User: What is the target, and where does the antibody sit?

Expert: It is a Vibrio phage tail fiber protein, possibly just one domain. The modelled site is a largely helical surface with an adjoining loop. Every structure and binding outcome here is computed, not measured.

User: Here is the target: MGEEKEHQKVTAYLKSNGTESKEFGDKTLVTDNYTLESPSTQWDEWNGTAWVTNQSNKHIAEYNQADSARRAAYREVSDPLYMEALRQESRGLTDEAAEYRAQADAAVELIKLNLPWPEPLTN

And the starting antibody Fv: VH: EVQLVESGGGLVQPGGSLRLSCATSGYTSSLSLMHWMRQAPGKGLEWVAGIGSPNGQPSYADSVKGRFTISVDKSKNTLYLQMNSLRAEDTAVYYCARVNLTLSRGKLQVKDVWGQGTLVTVSS VL: DIQMTQSPSSLSASVGDRVTITCRASQDIGLSLNWYQQKPGKAPKLLIYYASRLDSGVPSRFSGSGSGTDYTLTISSLQPEDFATYYCQQLLVYPFTFGAGTKVEIK

Modelled complex:
Amino acid sequence: MGEEKEHQKVTAYLKSNGTESKEFGDKTLVTDNYTLESPSTQWDEWNGTAWVTNQSNKHIAEYNQADSARRAAYREVSDPLYMEALRQESRGLTDEAAEYRAQADAAVELIKLNLPWPEPLTN
Amino acid sequence: EVQLVESGGGLVQPGGSLRLSCATSGYTSSLSLMHWMRQAPGKGLEWVAGIGSPNGQPSYADSVKGRFTISVDKSKNTLYLQMNSLRAEDTAVYYCARVNLTLSRGKLQVKDVWGQGTLVTVSS
Amino acid sequence: DIQMTQSPSSLSASVGDRVTITCRASQDIGLSLNWYQQKPGKAPKLLIYYASRLDSGVPSRFSGSGSGTDYTLTISSLQPEDFATYYCQQLLVYPFTFGAGTKVEIK
Repeated sequence: MGEEKEHQKVTAYLKSNGTESKEFGDKTLVTDNYTLESPSTQWDEWNGTAWVTNQSNKHIAEYNQADSARRAAYREVSDPLYMEALRQESRGLTDEAAEYRAQADAAVELIKLNLPWPEPLTN
Repeated sequence: EVQLVESGGGLVQPGGSLRLSCATSGYTSSLSLMHWMRQAPGKGLEWVAGIGSPNGQPSYADSVKGRFTISVDKSKNTLYLQMNSLRAEDTAVYYCARVNLTLSRGKLQVKDVWGQGTLVTVSS
Repeated sequence: DIQMTQSPSSLSASVGDRVTITCRASQDIGLSLNWYQQKPGKAPKLLIYYASRLDSGVPSRFSGSGSGTDYTLTISSLQPEDFATYYCQQLLVYPFTFGAGTKVEIK
């Protein structure tokens, strides 16, 4: 009984969407819409010969994640403080309103430090 | 009461690696900023790295960028600092710190807690 | 990087004295400044955040002031437990740089 030739299964990645992969029985069965080269990030796009990270799409995604996290933090911490400042002002409690506004301002700056925007793209 | 305990310091040769851990116990908030600071013997404080929650990106001092990695394991409530390619100038007491932002009775509470530090010595 | 220039580097004072420590940033930091106290062998302790806001439990003899590039920590009447090293830190932009420290010693 010869183990003359065993199929060597391979994983290949869809060129139009690198997050989709498929197992083939051997490398000769890989269709032209797949590549054996694995993408390194979820933003990689096939340029005909290699995976290239779409830096703009990556930057947009990271920006949206930071924006969403900041909005949640503002809603949890700084927004209630601003609303209390407005309530105190409407009651004529000007010193108390100013204190709540100062707290809210401090909270906003700390939130921005905690959740920075991604670094700007170079040109 | 929030407490931070650092561990993982020790003696290492130049070019070596260490991983520092900072275990958190007590109350924590979902909105916090976690840092590593260091202080060389007889010197002042230096900020090393920081990471915010939730899902904040890490930031590093230029002197450690590319060599150190900050990370968080939320399931263990533990902050890490992976230190690679260590140099003599990395010798210091390393502190972790956590700044929590919460509202208490409708007022801003800023809680800044530091651990007691762990010594890293990089020497031949 | 924003450089933080702290002065004096050390001072000697007696209990009851008024102590003033200054910190100058290399650019406008918009009140994003903390003050810390550190005693020998201990971790730093936050005194003041956002230039002038006292941390919970900090005695009222401590105060912070300033704007733009120039900031001041004042201890109105020095107490025995206040002999320590004090640091400022800017928190406007990474990296969050510290001043070199001011050691307050007993006269």

How are residues named?

Expert: Numbering runs sequentially along each chain, with no antibody scheme. Antibody residues are marked heavy-chain or light-chain; all others are the target's. Each variant is compared with the incumbent, the best design so far.

User: Light-chain Arg53, in CDR-L2, forms a salt bridge with Glu99 and rests on Gln103. Is R53L tolerated?

Expert: Yes, predicted affinity even improves, and this becomes the incumbent. Leucine gives up the bridge but covers Ala102 and Gln103. Light-chain Tyr49 gains Ala106 and heavy-chain Leu108 gains Leu81, while light-chain Tyr94 leaves Pro116. Nonpolar packing is probably worth more here than an exposed charge pair.

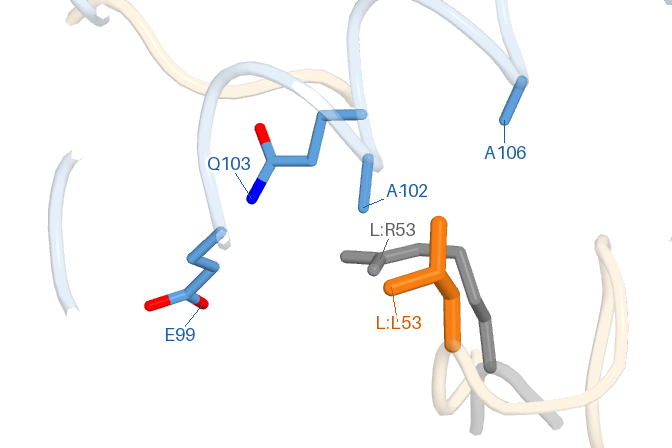
Light-chain R53L near Glu99, Ala102, Gln103 and Ala106, with the old side chain gray, the new one orange and target residues blue. Throughout, dashed lines are the polar contacts of just the one model drawn; only those that persist from model to model count as bonds in the text.

User: Heavy-chain Gln109, in CDR-H3, has no steady target contact. Is Q109K better, worse or equivalent?

Expert: Equivalent in the predictions. Lysine finds no lasting partner either, which likely explains why its charge adds nothing.

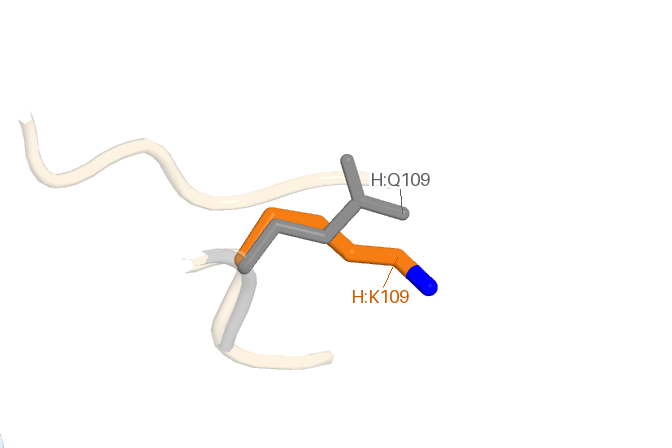
Heavy-chain Q109K, with no target residue near enough to draw.

User: Heavy-chain Leu33, in CDR-H1, grazes Leu113 and Asn114, and light-chain Phe96, in CDR-L3, lies against Leu113. Would I regret ordering heavy-chain L33A + light-chain F96L?

Expert: No, predicted binding improves, and both swaps join the incumbent. The alanine sits against Asn114 and the leucine keeps Leu113. Light-chain Tyr94 now packs against Leu113 and hydrogen-bonds to its backbone, and heavy-chain Leu31 reaches Glu76. Smaller side chains may let this helix end settle closer, though neither swap can be credited alone.

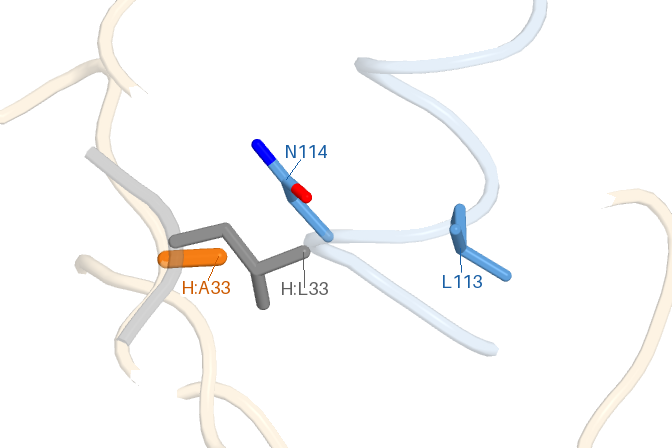
Heavy-chain L33A beside Leu113 and Asn114.

User: Heavy-chain Leu108, in CDR-H3, contacts Leu81, Gln103 and Ala107, with a backbone hydrogen bond to Gln103. Could L108N boost binding?

Expert: No, predicted binding falls sharply. The variant cannot be placed reliably on the target, so its contacts are unknown. Presumably a polar amide is a poor substitute for leucine in this mostly hydrophobic patch.

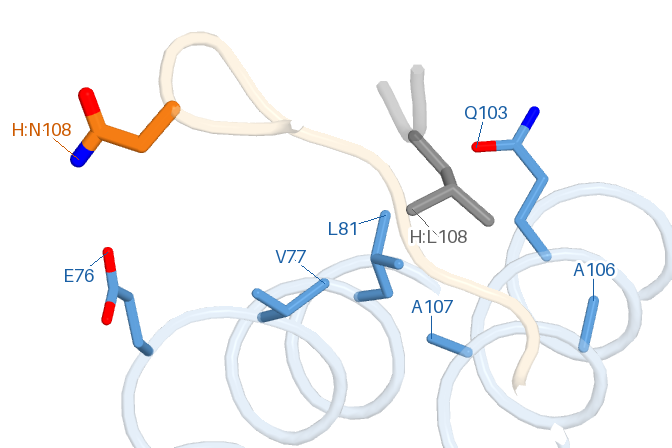
Heavy-chain L108N laid onto the incumbent's pose, near Val77, Leu81, Gln103 and Ala107.

User: Heavy-chain Leu31, in CDR-H1, touches Ala73 and Glu76; light-chain Leu92, in CDR-L3, brushes Glu109 and Leu113. Is heavy-chain L31V + light-chain L92R tolerated?

Expert: Yes, with predicted affinity about unchanged. Valine keeps only Ala73, heavy-chain Ser30 hydrogen-bonds to Glu76, and arginine forms a salt bridge with Glu109. These may be small or offsetting effects. The incumbent stays.

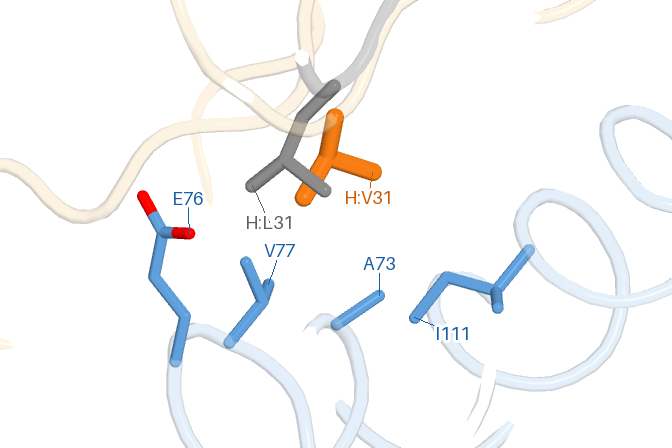
Heavy-chain L31V near Ala73, Glu76 and Val77.

User: Heavy-chain Lys107, in CDR-H3, leans on Tyr100, and light-chain Tyr50, in CDR-L2, spans Asp105, Ala106 and Glu109. How does heavy-chain K107N + light-chain Y50F compare?

Expert: The models rate it equivalent. Asparagine trades Tyr100 for packing and a hydrogen bond with Gln103, and heavy-chain Leu31 gains Val77. Phenylalanine keeps all of tyrosine's contacts, suggesting the hydroxyl is dispensable.

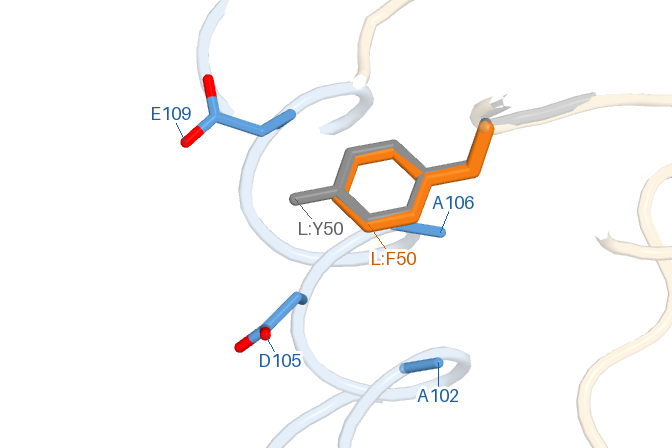
Light-chain Y50F beside Asp105, Ala106 and Glu109.

User: Take heavy-chain Leu108 again, on Leu81, Gln103 and Ala107, and light-chain Leu92, skimming Glu109 and Leu113. Would I regret heavy-chain L108F + light-chain L92F?

Expert: Not really; predicted binding is level. The heavy-chain phenylalanine keeps those neighbors and adds Val77 but loses the backbone hydrogen bond, while heavy-chain Leu101 gains Ile111. The light-chain phenylalanine only grazes Leu113. Set beside asparagine, this suggests heavy-chain 108 needs hydrophobic bulk more than one exact shape.

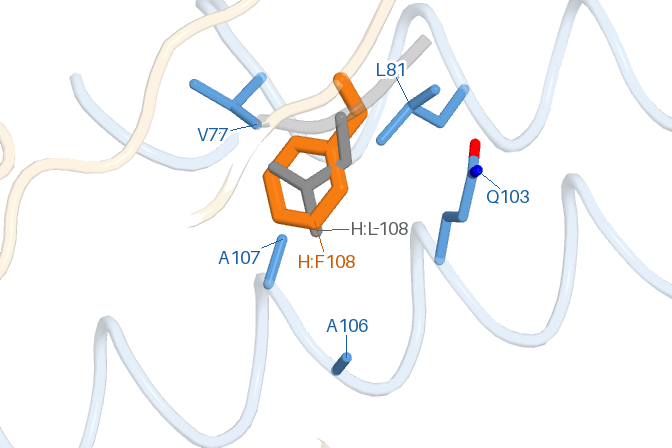
Heavy-chain L108F among Val77, Leu81, Gln103 and Ala107.

User: Light-chain Leu91, in CDR-L3, presses on Leu113. Could L91N strengthen binding?

Expert: No, it is expected to stay level. Asparagine only skims Leu110 and Leu113, and light-chain Tyr94 loses its hydrogen bond to the Leu113 backbone. Other side chains around Leu113 may be enough to hold it.

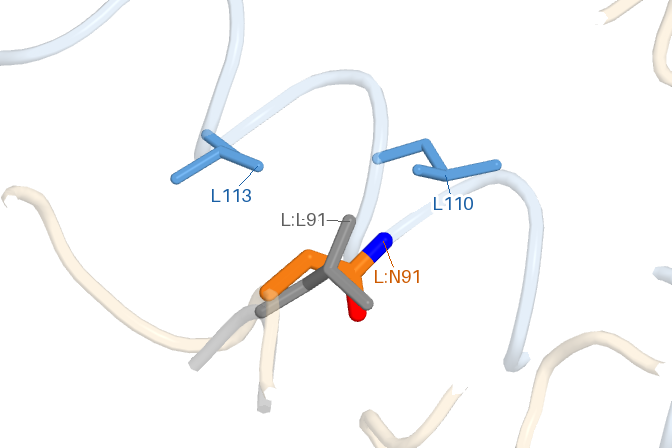
Light-chain L91N near Leu110 and Leu113.

User: Heavy-chain Gly52, in CDR-H2, just reaches Asn114, while light-chain Tyr50 covers Asp105, Ala106 and Glu109. Is heavy-chain G52Y + light-chain Y50H tolerated?

Expert: Yes, computed affinity holds. The new tyrosine meets Asn114 and Pro116, the backbones of heavy-chain Leu31 and Val99 hydrogen-bond to Asn114, and heavy-chain Leu101 gains Ile111. However, histidine loses Glu109 and heavy-chain Leu31 loses Glu76, so gains and losses may cancel.

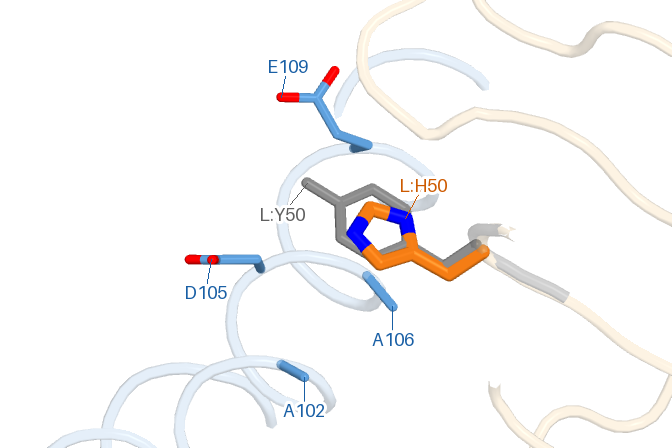
Light-chain Y50H near Asp105, Ala106 and Glu109.

User: Light-chain Tyr49, a framework residue, rests on Ala106. Is Y49F better, worse or equivalent?

Expert: Equivalent, by prediction. Phenylalanine keeps the contact, which probably depends only on the ring meeting alanine's methyl group.

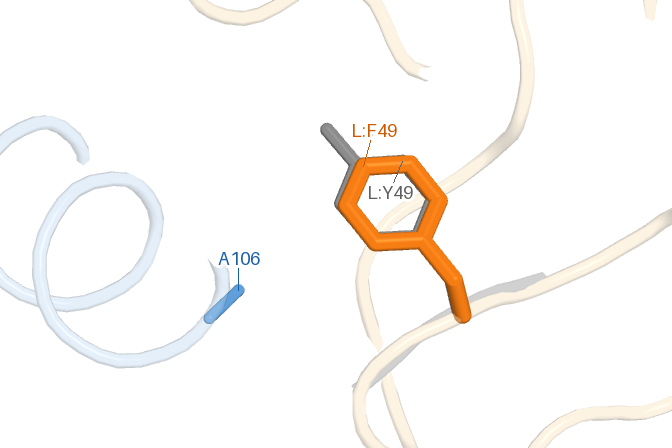
Light-chain Y49F beside Ala106.

User: Back to light-chain Leu91, against Leu113. Is L91V an order I'd regret?

Expert: Not really; modelled binding is much the same. The shorter valine hardly reaches Leu113. As with asparagine, loosening this contact seems to cost little.

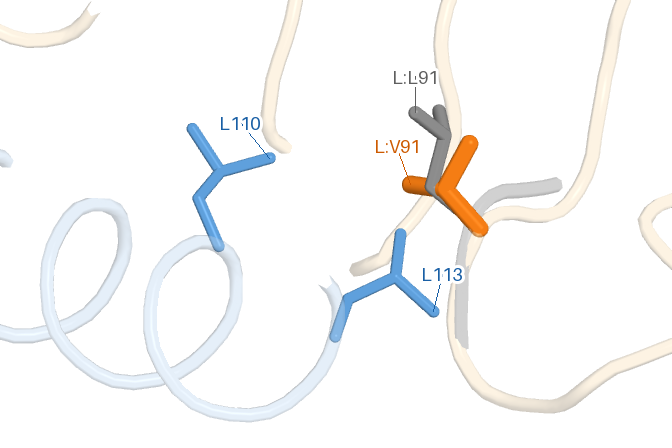
Light-chain L91V near Leu110 and Leu113.

User: Heavy-chain Leu101, in CDR-H3, sits on Leu110, and light-chain Tyr50 on Asp105, Ala106 and Glu109. Could heavy-chain L101Y + light-chain Y50Q boost binding?

Expert: No, it is predicted to reduce binding. The new tyrosine still touches Leu110, but glutamine keeps only Ala106. Losing the ring at light-chain 50 may matter, since variants with phenylalanine or histidine hold level. A bulkier, more polar side chain on Leu110 could equally be responsible.

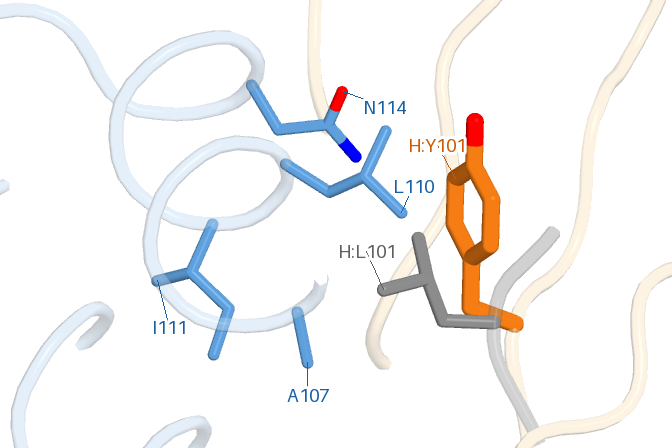
Heavy-chain L101Y among Ala107, Leu110, Ile111 and Asn114.

User: Heavy-chain Leu31 contacts Ala73 and Glu76. Is L31I tolerated?

Expert: Yes, with no clear change in predicted affinity. Isoleucine keeps Ala73 and drops Glu76, so that second contact appears to contribute little.

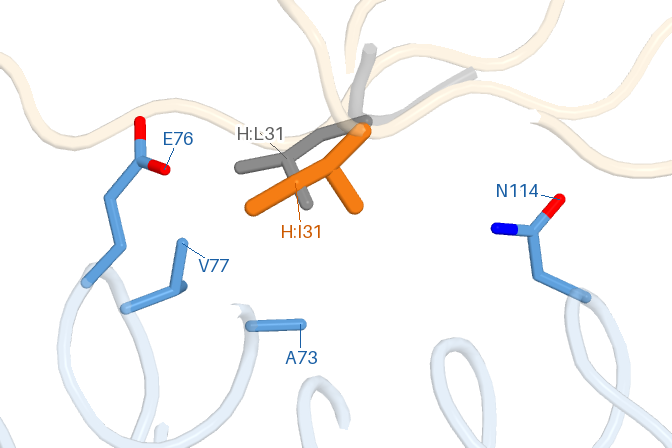
Heavy-chain L31I near Ala73, Glu76 and Val77.

User: With that same leucine on Ala73 and Glu76, and light-chain Gly30 in CDR-L1 making no steady contact, how does heavy-chain L31V + light-chain G30N rate?

Expert: It is computed to be equivalent. Valine again holds just Ala73, and asparagine finds no regular partner. A modest aliphatic side chain seems sufficient against Ala73.

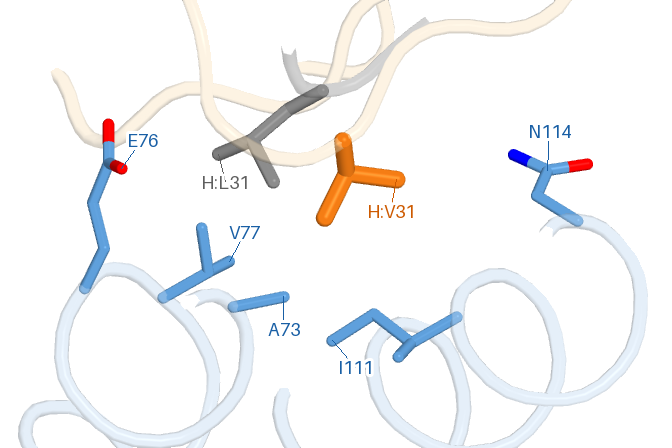
Heavy-chain L31V near Ala73, Glu76, Val77 and Ile111.

User: Light-chain Leu92 lightly touches Glu109 and Leu113. Would I regret L92R on its own?

Expert: Not really; expected binding is unchanged. The salt bridge with Glu109 forms again, and heavy-chain Leu31 gains Val77. The charge pair may only just repay the cost of displacing water from both partners.

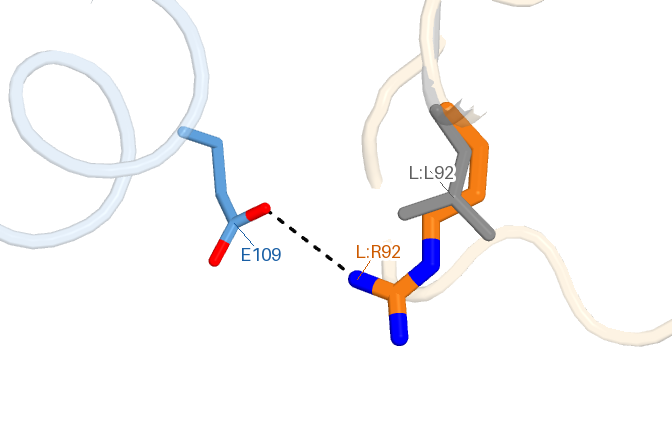
Light-chain L92R beside Glu109.

User: Heavy-chain Pro54, in CDR-H2, touches Ala69, and light-chain Leu53 covers Ala102 and Gln103. Could heavy-chain P54K + light-chain L53F improve binding?

Expert: No, predicted binding stays level. Lysine adds Leu115, and phenylalanine keeps leucine's contacts. Heavy-chain Asn55 meets Leu115 and hydrogen-bonds to the Pro116 backbone, while the heavy-chain Leu31 backbone bonds to Asn114. But heavy-chain Leu31, Leu101 and Leu108 lose Glu76, Leu110 and Leu81 respectively, so the grip seems to shift toward the loop without tightening.

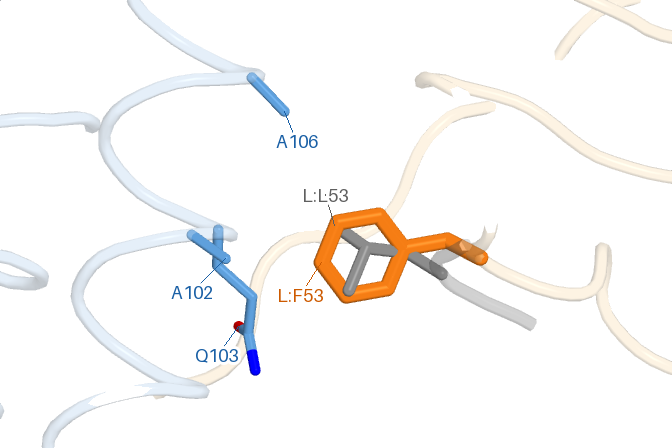
Light-chain L53F near Ala102, Gln103 and Ala106.

User: Given heavy-chain Pro54 on Ala69 and light-chain Leu92 grazing Glu109 and Leu113, is heavy-chain P54V + light-chain L92V tolerated?

Expert: Yes, modelled affinity is about the same. The heavy-chain valine touches Ala69 and Leu115, the light-chain valine merely brushes Leu113, and the heavy-chain Leu31 backbone hydrogen-bonds to Asn114. The contacts don't explain why these additions bring no gain.

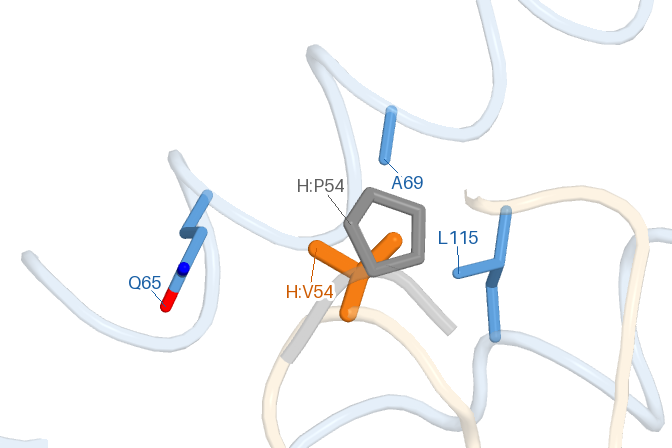
Heavy-chain P54V near Gln65, Ala69 and Leu115.

User: Which design comes out best overall?

Expert: The incumbent with heavy-chain L33A + light-chain R53L + light-chain F96L. It is predicted to bind far better than the start, although its modelled interface is only moderately confident.

Its sequence is: VH: EVQLVESGGGLVQPGGSLRLSCATSGYTSSLSAMHWMRQAPGKGLEWVAGIGSPNGQPSYADSVKGRFTISVDKSKNTLYLQMNSLRAEDTAVYYCARVNLTLSRGKLQVKDVWGQGTLVTVSS VL: DIQMTQSPSSLSASVGDRVTITCRASQDIGLSLNWYQQKPGKAPKLLIYYASLLDSGVPSRFSGSGSGTDYTLTISSLQPEDFATYYCQQLLVYPLTFGAGTKVEIK

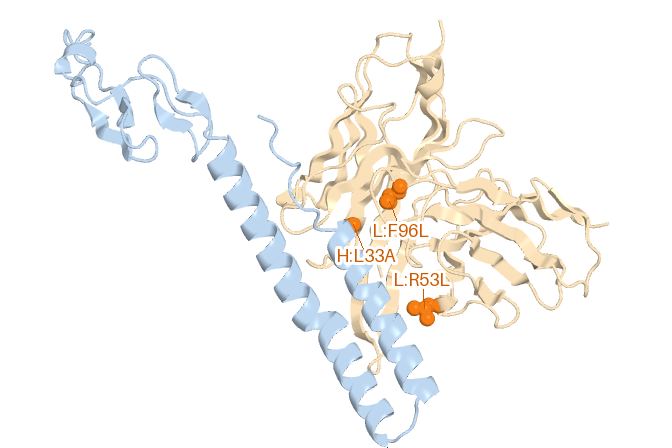
The final complex, target pale blue and antibody pale orange, with side chains that differ from the start as orange spheres.

User: So what does this target want from a binder?

Expert: The predictions favor hydrophobic coverage of its helices. Heavy-chain 108 wants leucine or a similar nonpolar residue against Leu81 and Ala107. Heavy-chain Leu101 and Val110 cover Leu110, and heavy-chain Leu103 covers Val77, Pro80 and Leu81, though of these three only Leu101 is varied.

On the light chain, they favor leucine over arginine at 53, facing Ala102 and Gln103, and are comfortable with rings at 49 and 50 over Ala106. Around Leu113 and Asn114, they prefer the smaller pair of heavy-chain Ala33 and light-chain Leu96, alongside light-chain Tyr94. Heavy-chain 31 and 54 and light-chain 91 and 92 accept several side chains.

Avoid a small polar residue at heavy-chain 108, and avoid combining heavy-chain L101Y with light-chain Y50Q. Extra salt bridges or hydrogen bonds at the edges do not by themselves promise better predicted binding.